Designing a minibinder against a periplasmic heavy metal sensor

The target is a periplasmic heavy metal sensor from Spirochaetia, or possibly one domain of it. Its binding site is largely helical, with hydrophobic side chains bordered by lysines and arginines.

Target sequence: MKRFFKNRKILGFMAGLLTLGMLGTNCGRGHWHSQKDPAEMAEKVTDRLADKLDLDESQETETKKLVLEIIESGKELRNHRKDMIGELEKQFASSEFDPASLNQMSEKSEAEFKKFRVTVVQNMGKFHALLTDEQKREAAEYLGEVKERFHR

The starting binder has 71 residues and four helices: SADMRVAELSDRLLDLAFDDEAEKEPDFKRRVRELADELYRAAEGASPQSQEIALRVILLAFIAAGVPDSQ

In silico complex, binder last:
């Protein structure tokens, strides 16, 4: 049970990367100012994790692969979100509103998000498995430090 | 609206945290922490979904920026 609790903290850690593509959806300005290449983003996140957790070269190489897969798998979800916002804008500008079309797009969006979540959970499990027990403790301590800043 | 402010601050925080030129400045980590504090305060009046987004954005930005501080 305590080990599942540690896994949940690492899960929350990787889940932050998941929601990146969904930010800004509420205002219709989902444009990310830096159109950063996914490989560059994955490298920066991996370098920080390697520094924080003292990852060796093998762990770092595998971590970058896992992080990149998560970022790339979110790419299709981000594209679909952009299409949905565009369709909503078009329907509000028109003389008719088509709820069935929006419901169908919403169902597709839920399916794509579920597929994305499966990828993330699998890669979080792989990341956890490549860590030593000490590195797992260090990851949990970092998550605790972040939580304490905002939950005193 | 509080939800729109959360979305705007989230974008600004991520833009800052992944900005390699801003990272060179001596006040970079302070700016990341201050913008995260502003986002957290905005989230207190927002919907539960926006609150969850804000916390995830803060975590990601802290990782990317190398912010180790807790206060």
């Amino acid at each position: 049970m305590k080990r599942f609790f540690k896994n949940r903290k690492i899960l929350g850690f990787m889940a932050g990367l998941l929601t990146l593509g969904m930010l800004g959806t509420n205002c219709g300005r989902g444009h990310w100012h830096s159109q950063k290449d996914p490989a560059e983003m994955a490298e920066k996140v991996t370098d920080r994790l390697a520094d924080k957790l003292d990852l060796d070269e093998s762990q770092e190489t595998e971590t970058k692969k896992l992080v990149l897969e998560i970022i790339e798998s979110g790419k299709e979800l981000r594209n679909h979100r952009k299409d949905m916002i565009g369709e909503l804008e078009k329907q509000f500008a028109s003389s008719e509103f088509d709820p069935a079309s929006l419901n169908q797009m919403s169902e597709k969006s839920e399916a794509e998000f579920k597929k994305f979540r499966v990828t993330v959970v699998q890669n979080m499990g792989k990341f956890h498995a490549l860590l030593t027990d000490e590195q797992k403790r260090e990851a949990a301590e970092y998550l605790g430090e972040v939580k304490e800043r905002f939950h005193r | 609206s509080a939800d729109m402010r959360v979305a705007e601050l989230s974008d600004r925080l991520l833009d800052l945290a992944f900005d390699d030129e801003a990272e060179k400045e001596p006040d970079f980590k302070r700016r990341v922490r201050e913008l995260a504090d502003e986002l957290y305060r905005a989230a207190e009046g927002a919907s539960p979904q926006s609150q969850e987004i804000a916390l995830r954005v803060i975590l990601l930005a802290f990782i990317a920026a190398g912010v180790p501080d807790s206060q």

All structures and outcomes here are computational predictions, untested by experiment. Each design mutates the running best, initially the starting binder, and is compared with it.

The first design combines Leu14Lys, Asp37Tyr, Ala65Asp and Val67Met. Binder Leu14 packs against target Leu20 and Trp32, Asp37 forms a salt bridge with target Arg149, and the other two barely reach the target. The model finds this design far less likely to bind and cannot place it reliably. Putting a charge into a hydrophobic contact and removing an ion pair could both contribute.

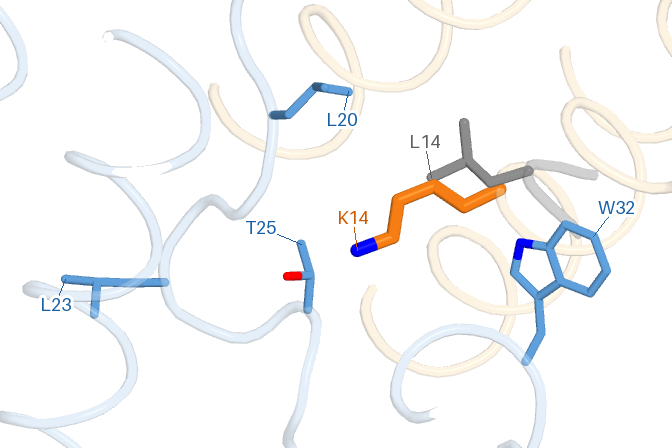
Leu14Lys near target Leu20 and Trp32, with the old side chain gray, the new one orange and target residues blue. The close-ups each come from a single predicted structure, whose polar contacts are dashed; the text counts only contacts that most of the models share.

Next come Phe18Leu, Asp20Glu, Ala36Asp and Arg56Tyr. Phe18 lies against target residues including Met41 and Val45, Asp20 pairs with target Lys36 and Lys44, Ala36 grazes target Phe150, and Arg56 rests on target Gly16 and Thr19. Predicted binding is weaker. With no dependable pose, the loss cannot be traced to one mutation.

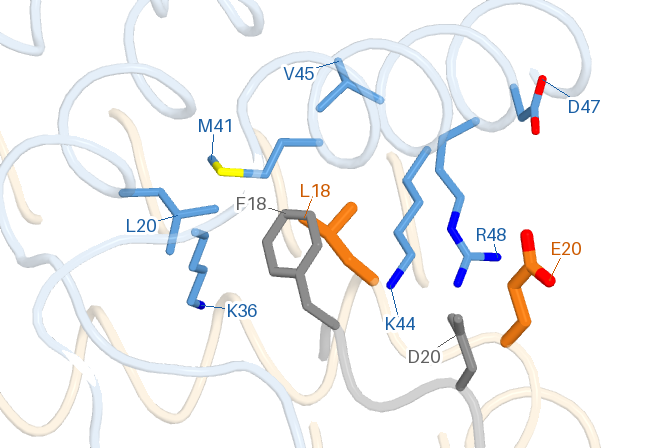
Phe18Leu and Asp20Glu beside target Lys36, Met41, Lys44 and Val45.

Glu23Leu and Tyr40Glu alter a glutamate that pairs with target Lys44 and Arg48, and a tyrosine that packs on target Phe150 and hydrogen bonds to its backbone. Together they are predicted to destabilize the complex severely, leaving its geometry uncertain. The chemistry appears mismatched at both sites, since leucine cannot balance positive charges and glutamate is a poor partner for an aromatic face.

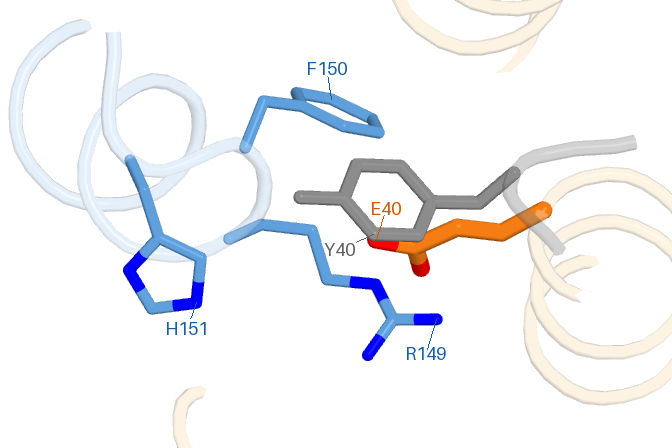
Tyr40Glu near target Arg149, Phe150 and His151.

The fourth design carries Ala7Arg, Phe18Leu, Leu55His and Leu59Thr. Alongside the Phe18 contacts, Leu59 packs on target Phe13, Leu143 and Val146, while Ala7 and Leu55 contribute little directly. Binding becomes far less likely by the model, and no clear pose emerges. A short, polar threonine may cover the hydrophobic patch poorly, though its effect is not isolated.

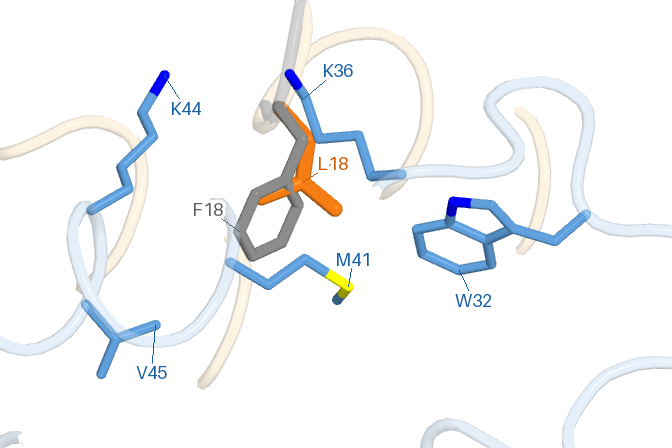
Phe18Leu overlaid on the earlier pose, near target Trp32, Met41 and Val45.

Ser10Phe, Tyr40Leu, Phe62Trp and Ser70His follow. Ser10 touches target Leu23, Tyr40 meets target Phe150, and Phe62 lies across target Val146, Arg149 and Phe150; Ser70 has no regular partner. The design is predicted to bind much more weakly and has no reliable placement. Reshaping both residues around target Phe150 may spoil their fit.

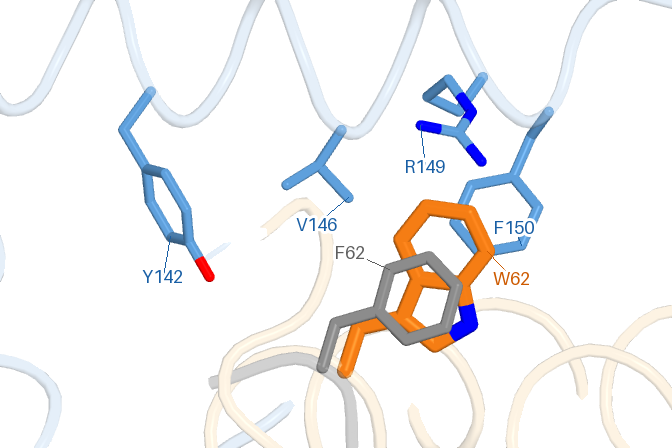
Phe62Trp beside target Val146, Arg149 and Phe150.

Ser70Thr alone changes that unengaged residue in the binder's terminal loop. Predicted binding is essentially unchanged. The threonine hydrogen bonds to target Lys52, but such a bond on a flexible tail probably gains little over bonding to water.

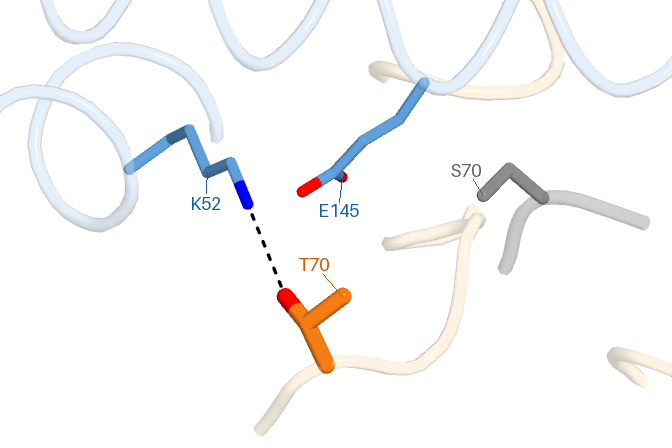
Ser70Thr near target Lys52 and Glu145, with the old binder overlaid on the new pose.

Ile63Leu and Ala65Tyr both fall in the binder's fourth helix. Ile63 packs on target Phe13, Leu49 and Tyr142, with a backbone hydrogen bond to the last, and Ala65 brushes target Arg48. The model rates binding far less likely and offers no trustworthy pose. Either the altered branching of leucine or the bulk of tyrosine could be responsible.

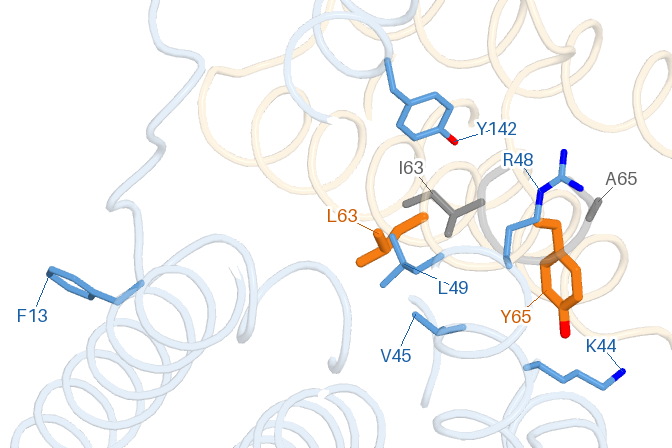
Ile63Leu and Ala65Tyr among target Phe13, Arg48, Leu49 and Tyr142.

Ala64Pro replaces a residue that makes a backbone hydrogen bond with target Arg48. It is predicted to destabilize the complex, and the pose becomes uncertain. Proline lacks an amide hydrogen and probably distorts the helix that presents this bond.

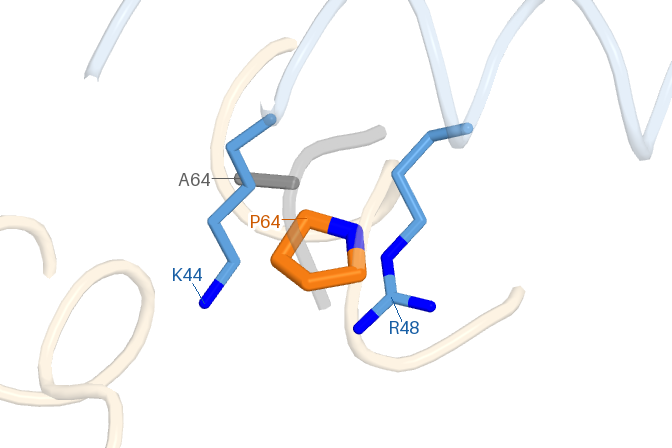
Ala64Pro overlaid on the earlier pose, near target Lys44 and Arg48.

Phe62Leu shrinks the side chain lying on target Val146, Arg149 and Phe150. The design is about as likely to bind, by the model. Leucine still packs on target Val146 and Phe150, which apparently suffices, although the contact with target Arg149 and the backbone bond from binder Ile63 disappear.

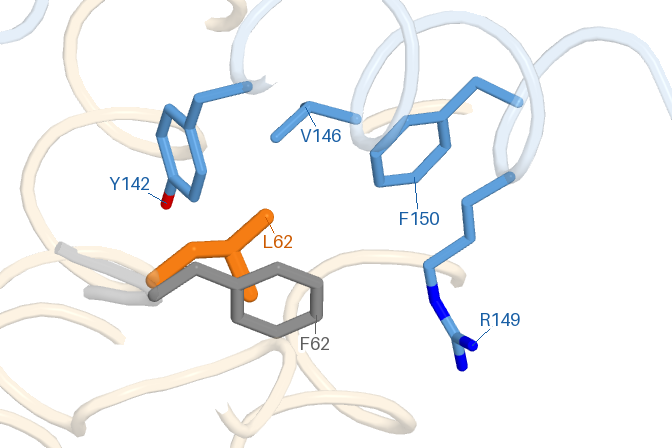
Phe62Leu beside target Val146, Arg149 and Phe150.

The tenth design, again built on the starting binder, combines Glu8Asp, Phe28Tyr, Arg56Tyr and Pro68Met. Glu8 and Phe28 have no steady partners, Arg56 rests on target Gly16 and Thr19, and Pro68 skims target Lys52 and Glu145. It is predicted to bind far more tightly and becomes the running best, with all four mutations carried forward.

In a shifted pose, Tyr56 packs on target Phe116 and Met68 on target Lys52 and Tyr142. Binder Glu52 and Ile53 reach target Phe113, and Gln49 hydrogen bonds to target Arg81. These new contacts seem to outweigh losses such as the salt bridge from binder Asp20 to target Lys44. Arg56Tyr also appeared in the second design, which was predicted to bind more weakly, so the credit belongs to the combination.

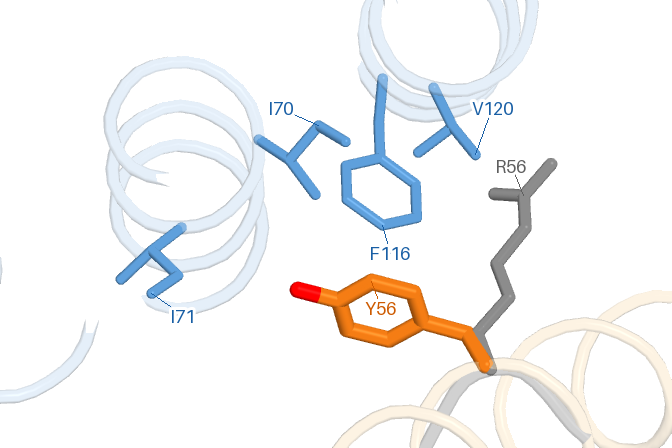
Arg56Tyr near target Phe116 and Val120, with the old binder overlaid on the new pose.

Phe18Leu now appears alone, replacing the ring that covers target Met41, Lys44 and Val45. The prediction is for weaker binding. The binder shifts, and leucine touches target Lys36, Met41 and Lys44 but misses Val45. That exchange may matter, though the contacts alone do not establish a cause.

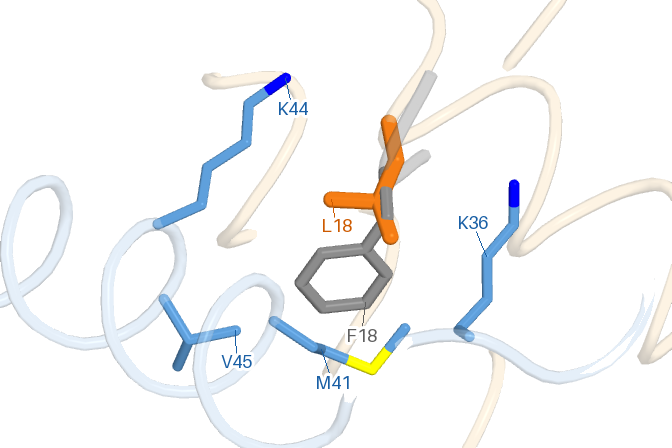
Phe18Leu among target Lys36, Met41, Lys44 and Val45.

Met4His, Tyr40Phe, Leu60Trp and Phe62Tyr come together next. Met4 grazes target Leu23, Leu60 packs on target Val45, and Tyr40 and Phe62 share target Phe150. By the model, this design is less likely to bind. Yet in the altered pose Trp60 adds target Leu20, Val67 and Ile71, Phe40 adds target Met1 and Phe5, and Tyr62 hydrogen bonds to target Arg149, while His4 loses touch. The richer contacts do not explain the result.

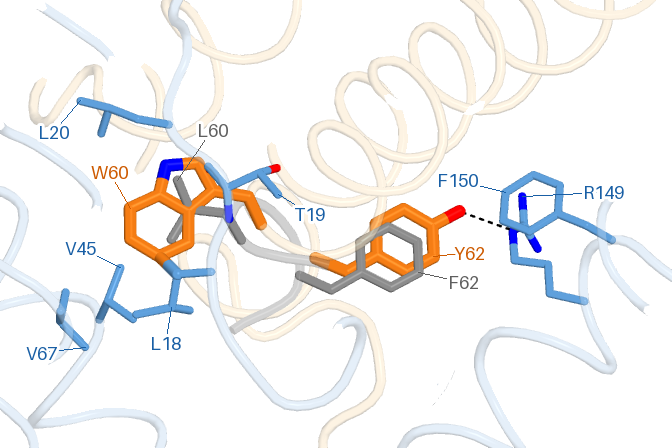
Leu60Trp and Phe62Tyr with target Leu20, Val45, Val67, Arg149 and Phe150.

Ala64Val and Ala65Pro change the alanines beside target Arg48, the first of which bonds to it through the backbone. A large destabilization of the complex is predicted. The binder moves, that bond vanishes, and Pro65 makes no lasting contact. Binder Ala17 and Gln49 also lose hydrogen bonds, although new ones form to target Tyr142. Both valine and proline suit helices less well than alanine, suggesting a disturbed helix end.

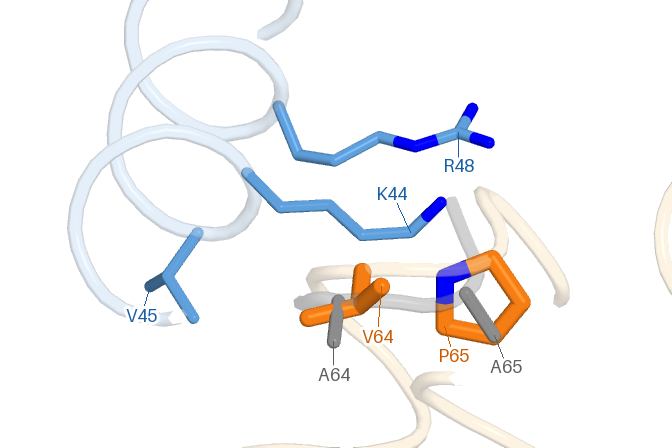
Ala64Val and Ala65Pro near target Lys44, Val45 and Arg48.

Phe18Asp puts a small acid in place of the ring on target Met41, Lys44 and Val45. Predicted binding stays about level, so the phenylalanine remains. Aspartate touches only target Met41, but a shift brings binder Leu59 and Ile63 to target Tyr142 and Leu60 to target Met41. This repacking may compensate, and it suggests that lost bulk alone cannot explain the leucine result.

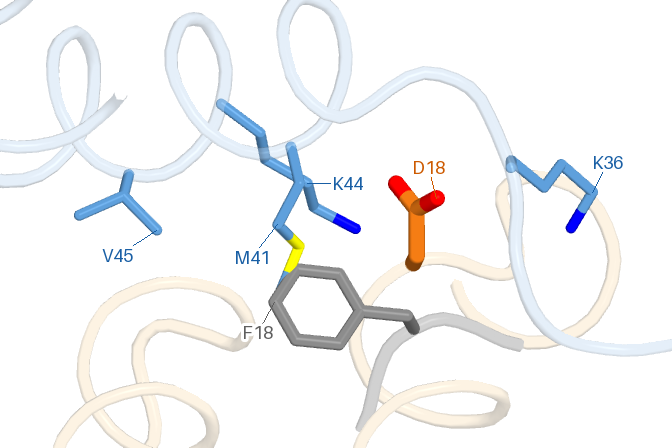
Phe18Asp among target Lys36, Met41, Lys44 and Val45.

Leu60Phe enlarges a fourth-helix residue that packs on target Val45. The design is predicted to bind more tightly and takes over as the running best. With an adjusted pose, phenylalanine keeps that contact and reaches target Val67 and Ile71, probably filling a hydrophobic recess better. Tryptophan reached them too, but its accompanying mutations obscure its own effect.

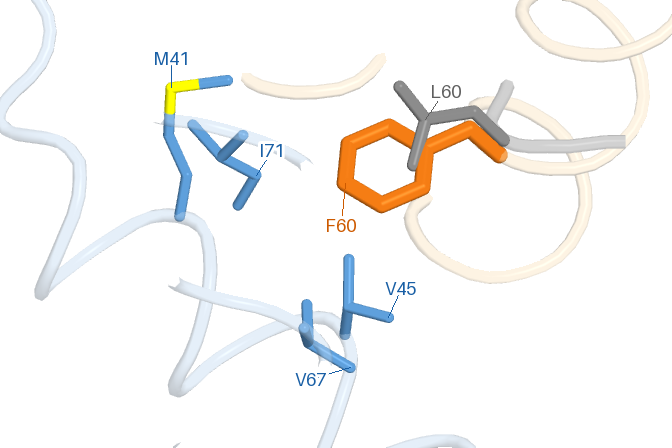
Leu60Phe with target Met41, Val45, Val67 and Ile71.

Pro48Leu changes a residue at the start of the fourth helix that has no steady target contact. The model makes binding far less likely. Leucine finds no partner either, but the pose moves, separating binder Asp11 from target Arg78 and Asp15 from target His33. Proline often favors the first turn of a helix, so the effect may act through the binder's own shape.

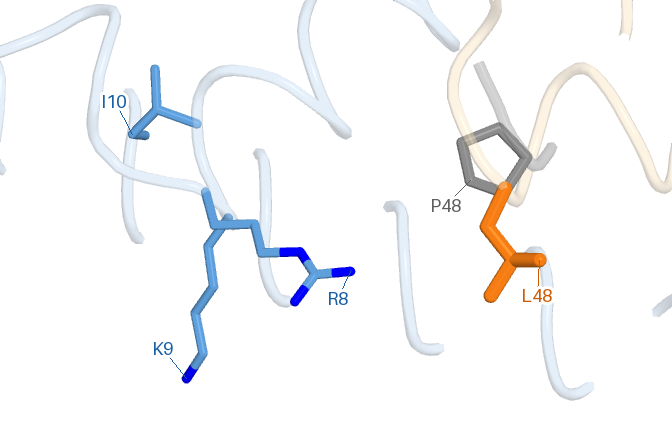
Pro48Leu near target Arg8, Lys9 and Ile10.

Val67Ala and Ser70Asp lie in the binder's terminal loop, where neither original residue holds a steady contact. The pair is predicted to stabilize the complex, and both mutations join the running best. Neither new residue engages the target, and the shifted pose loses the hydrogen bond from binder Gln49 to target Arg81. The contacts leave this gain unexplained.

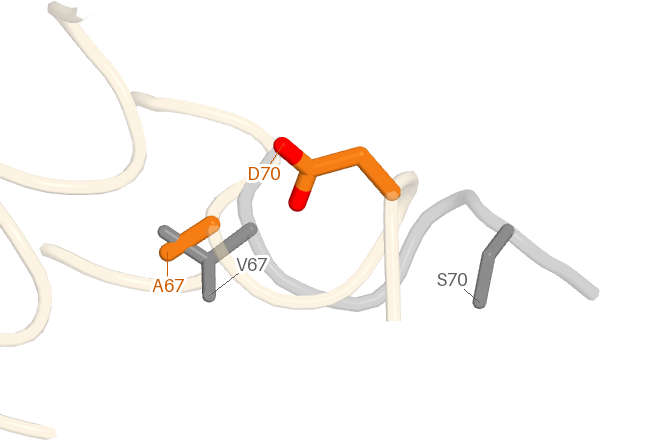
Val67Ala and Ser70Asp, with the old binder overlaid on the new pose and no target residue close enough to draw.

Another design combines Arg5Val, Phe18Leu, Lys29Ile and Phe62Ile. Arg5 and Lys29 lack regular partners, Phe18 covers target Met41, Lys44 and Val45, and Phe62 spans target Val146, Arg149 and Phe150. Much weaker binding is predicted. As the binder shifts, Leu18 leaves target Val45 and meets Trp32, Ile62 only grazes target Phe150, and binder Asp20 and Glu23 lose salt bridges to target Lys36 and Lys44. Thinner packing and lost ion pairs probably share the blame.

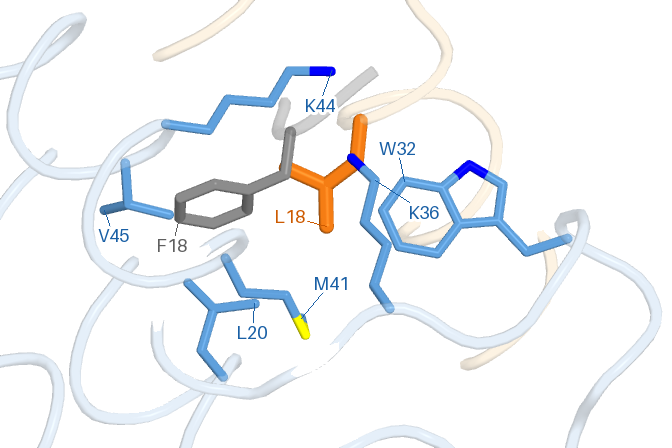
Phe18Leu near target Trp32, Met41, Lys44 and Val45.

The best design overall carries Glu8Asp, Phe28Tyr, Arg56Tyr, Leu60Phe, Val67Ala, Pro68Met and Ser70Asp. It has a confidently modelled interface and is predicted to bind far more tightly than the starting binder.

Final sequence: SADMRVADLSDRLLDLAFDDEAEKEPDYKRRVRELADELYRAAEGASPQSQEIALYVILFAFIAAGAMDDQ

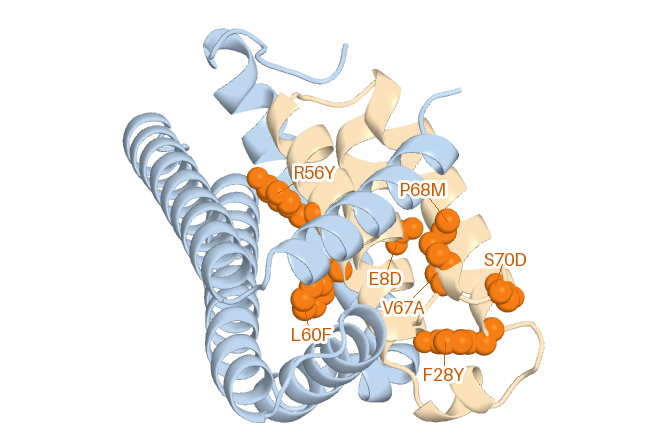
The final complex, with the target pale blue, the binder pale orange and the mutated side chains as orange spheres.

For this target, the predictions favor a hydrophobic fourth helix. Binder position 60 has the clearest preference, for phenylalanine over leucine against target Val45, Val67 and Ile71. The best design also sets Tyr56 against target Phe116 and Val120, Leu59 against Leu143, Ile63 against Val45, Leu49 and Tyr142, and Met68 against Tyr142, though none was tested alone. Binder Tyr40 and Phe62 cover target Phe150, and leucine is tolerated at 62. At binder position 18, phenylalanine or aspartate is favored over leucine.

Around this core, the favored design meets basic residues with acids. Binder Asp11 pairs with target Arg78 and Arg81, Asp20 with Lys36, Glu23 with Lys44 and Arg48, Asp37 with Arg149, Glu52 with Arg117, and Asp69 with Lys52. The predictions favor keeping these pairs, along with binder Pro48 and the alanines at 64 and 65. They caution against proline at that helix end, and against assuming that an added contact makes a better binder.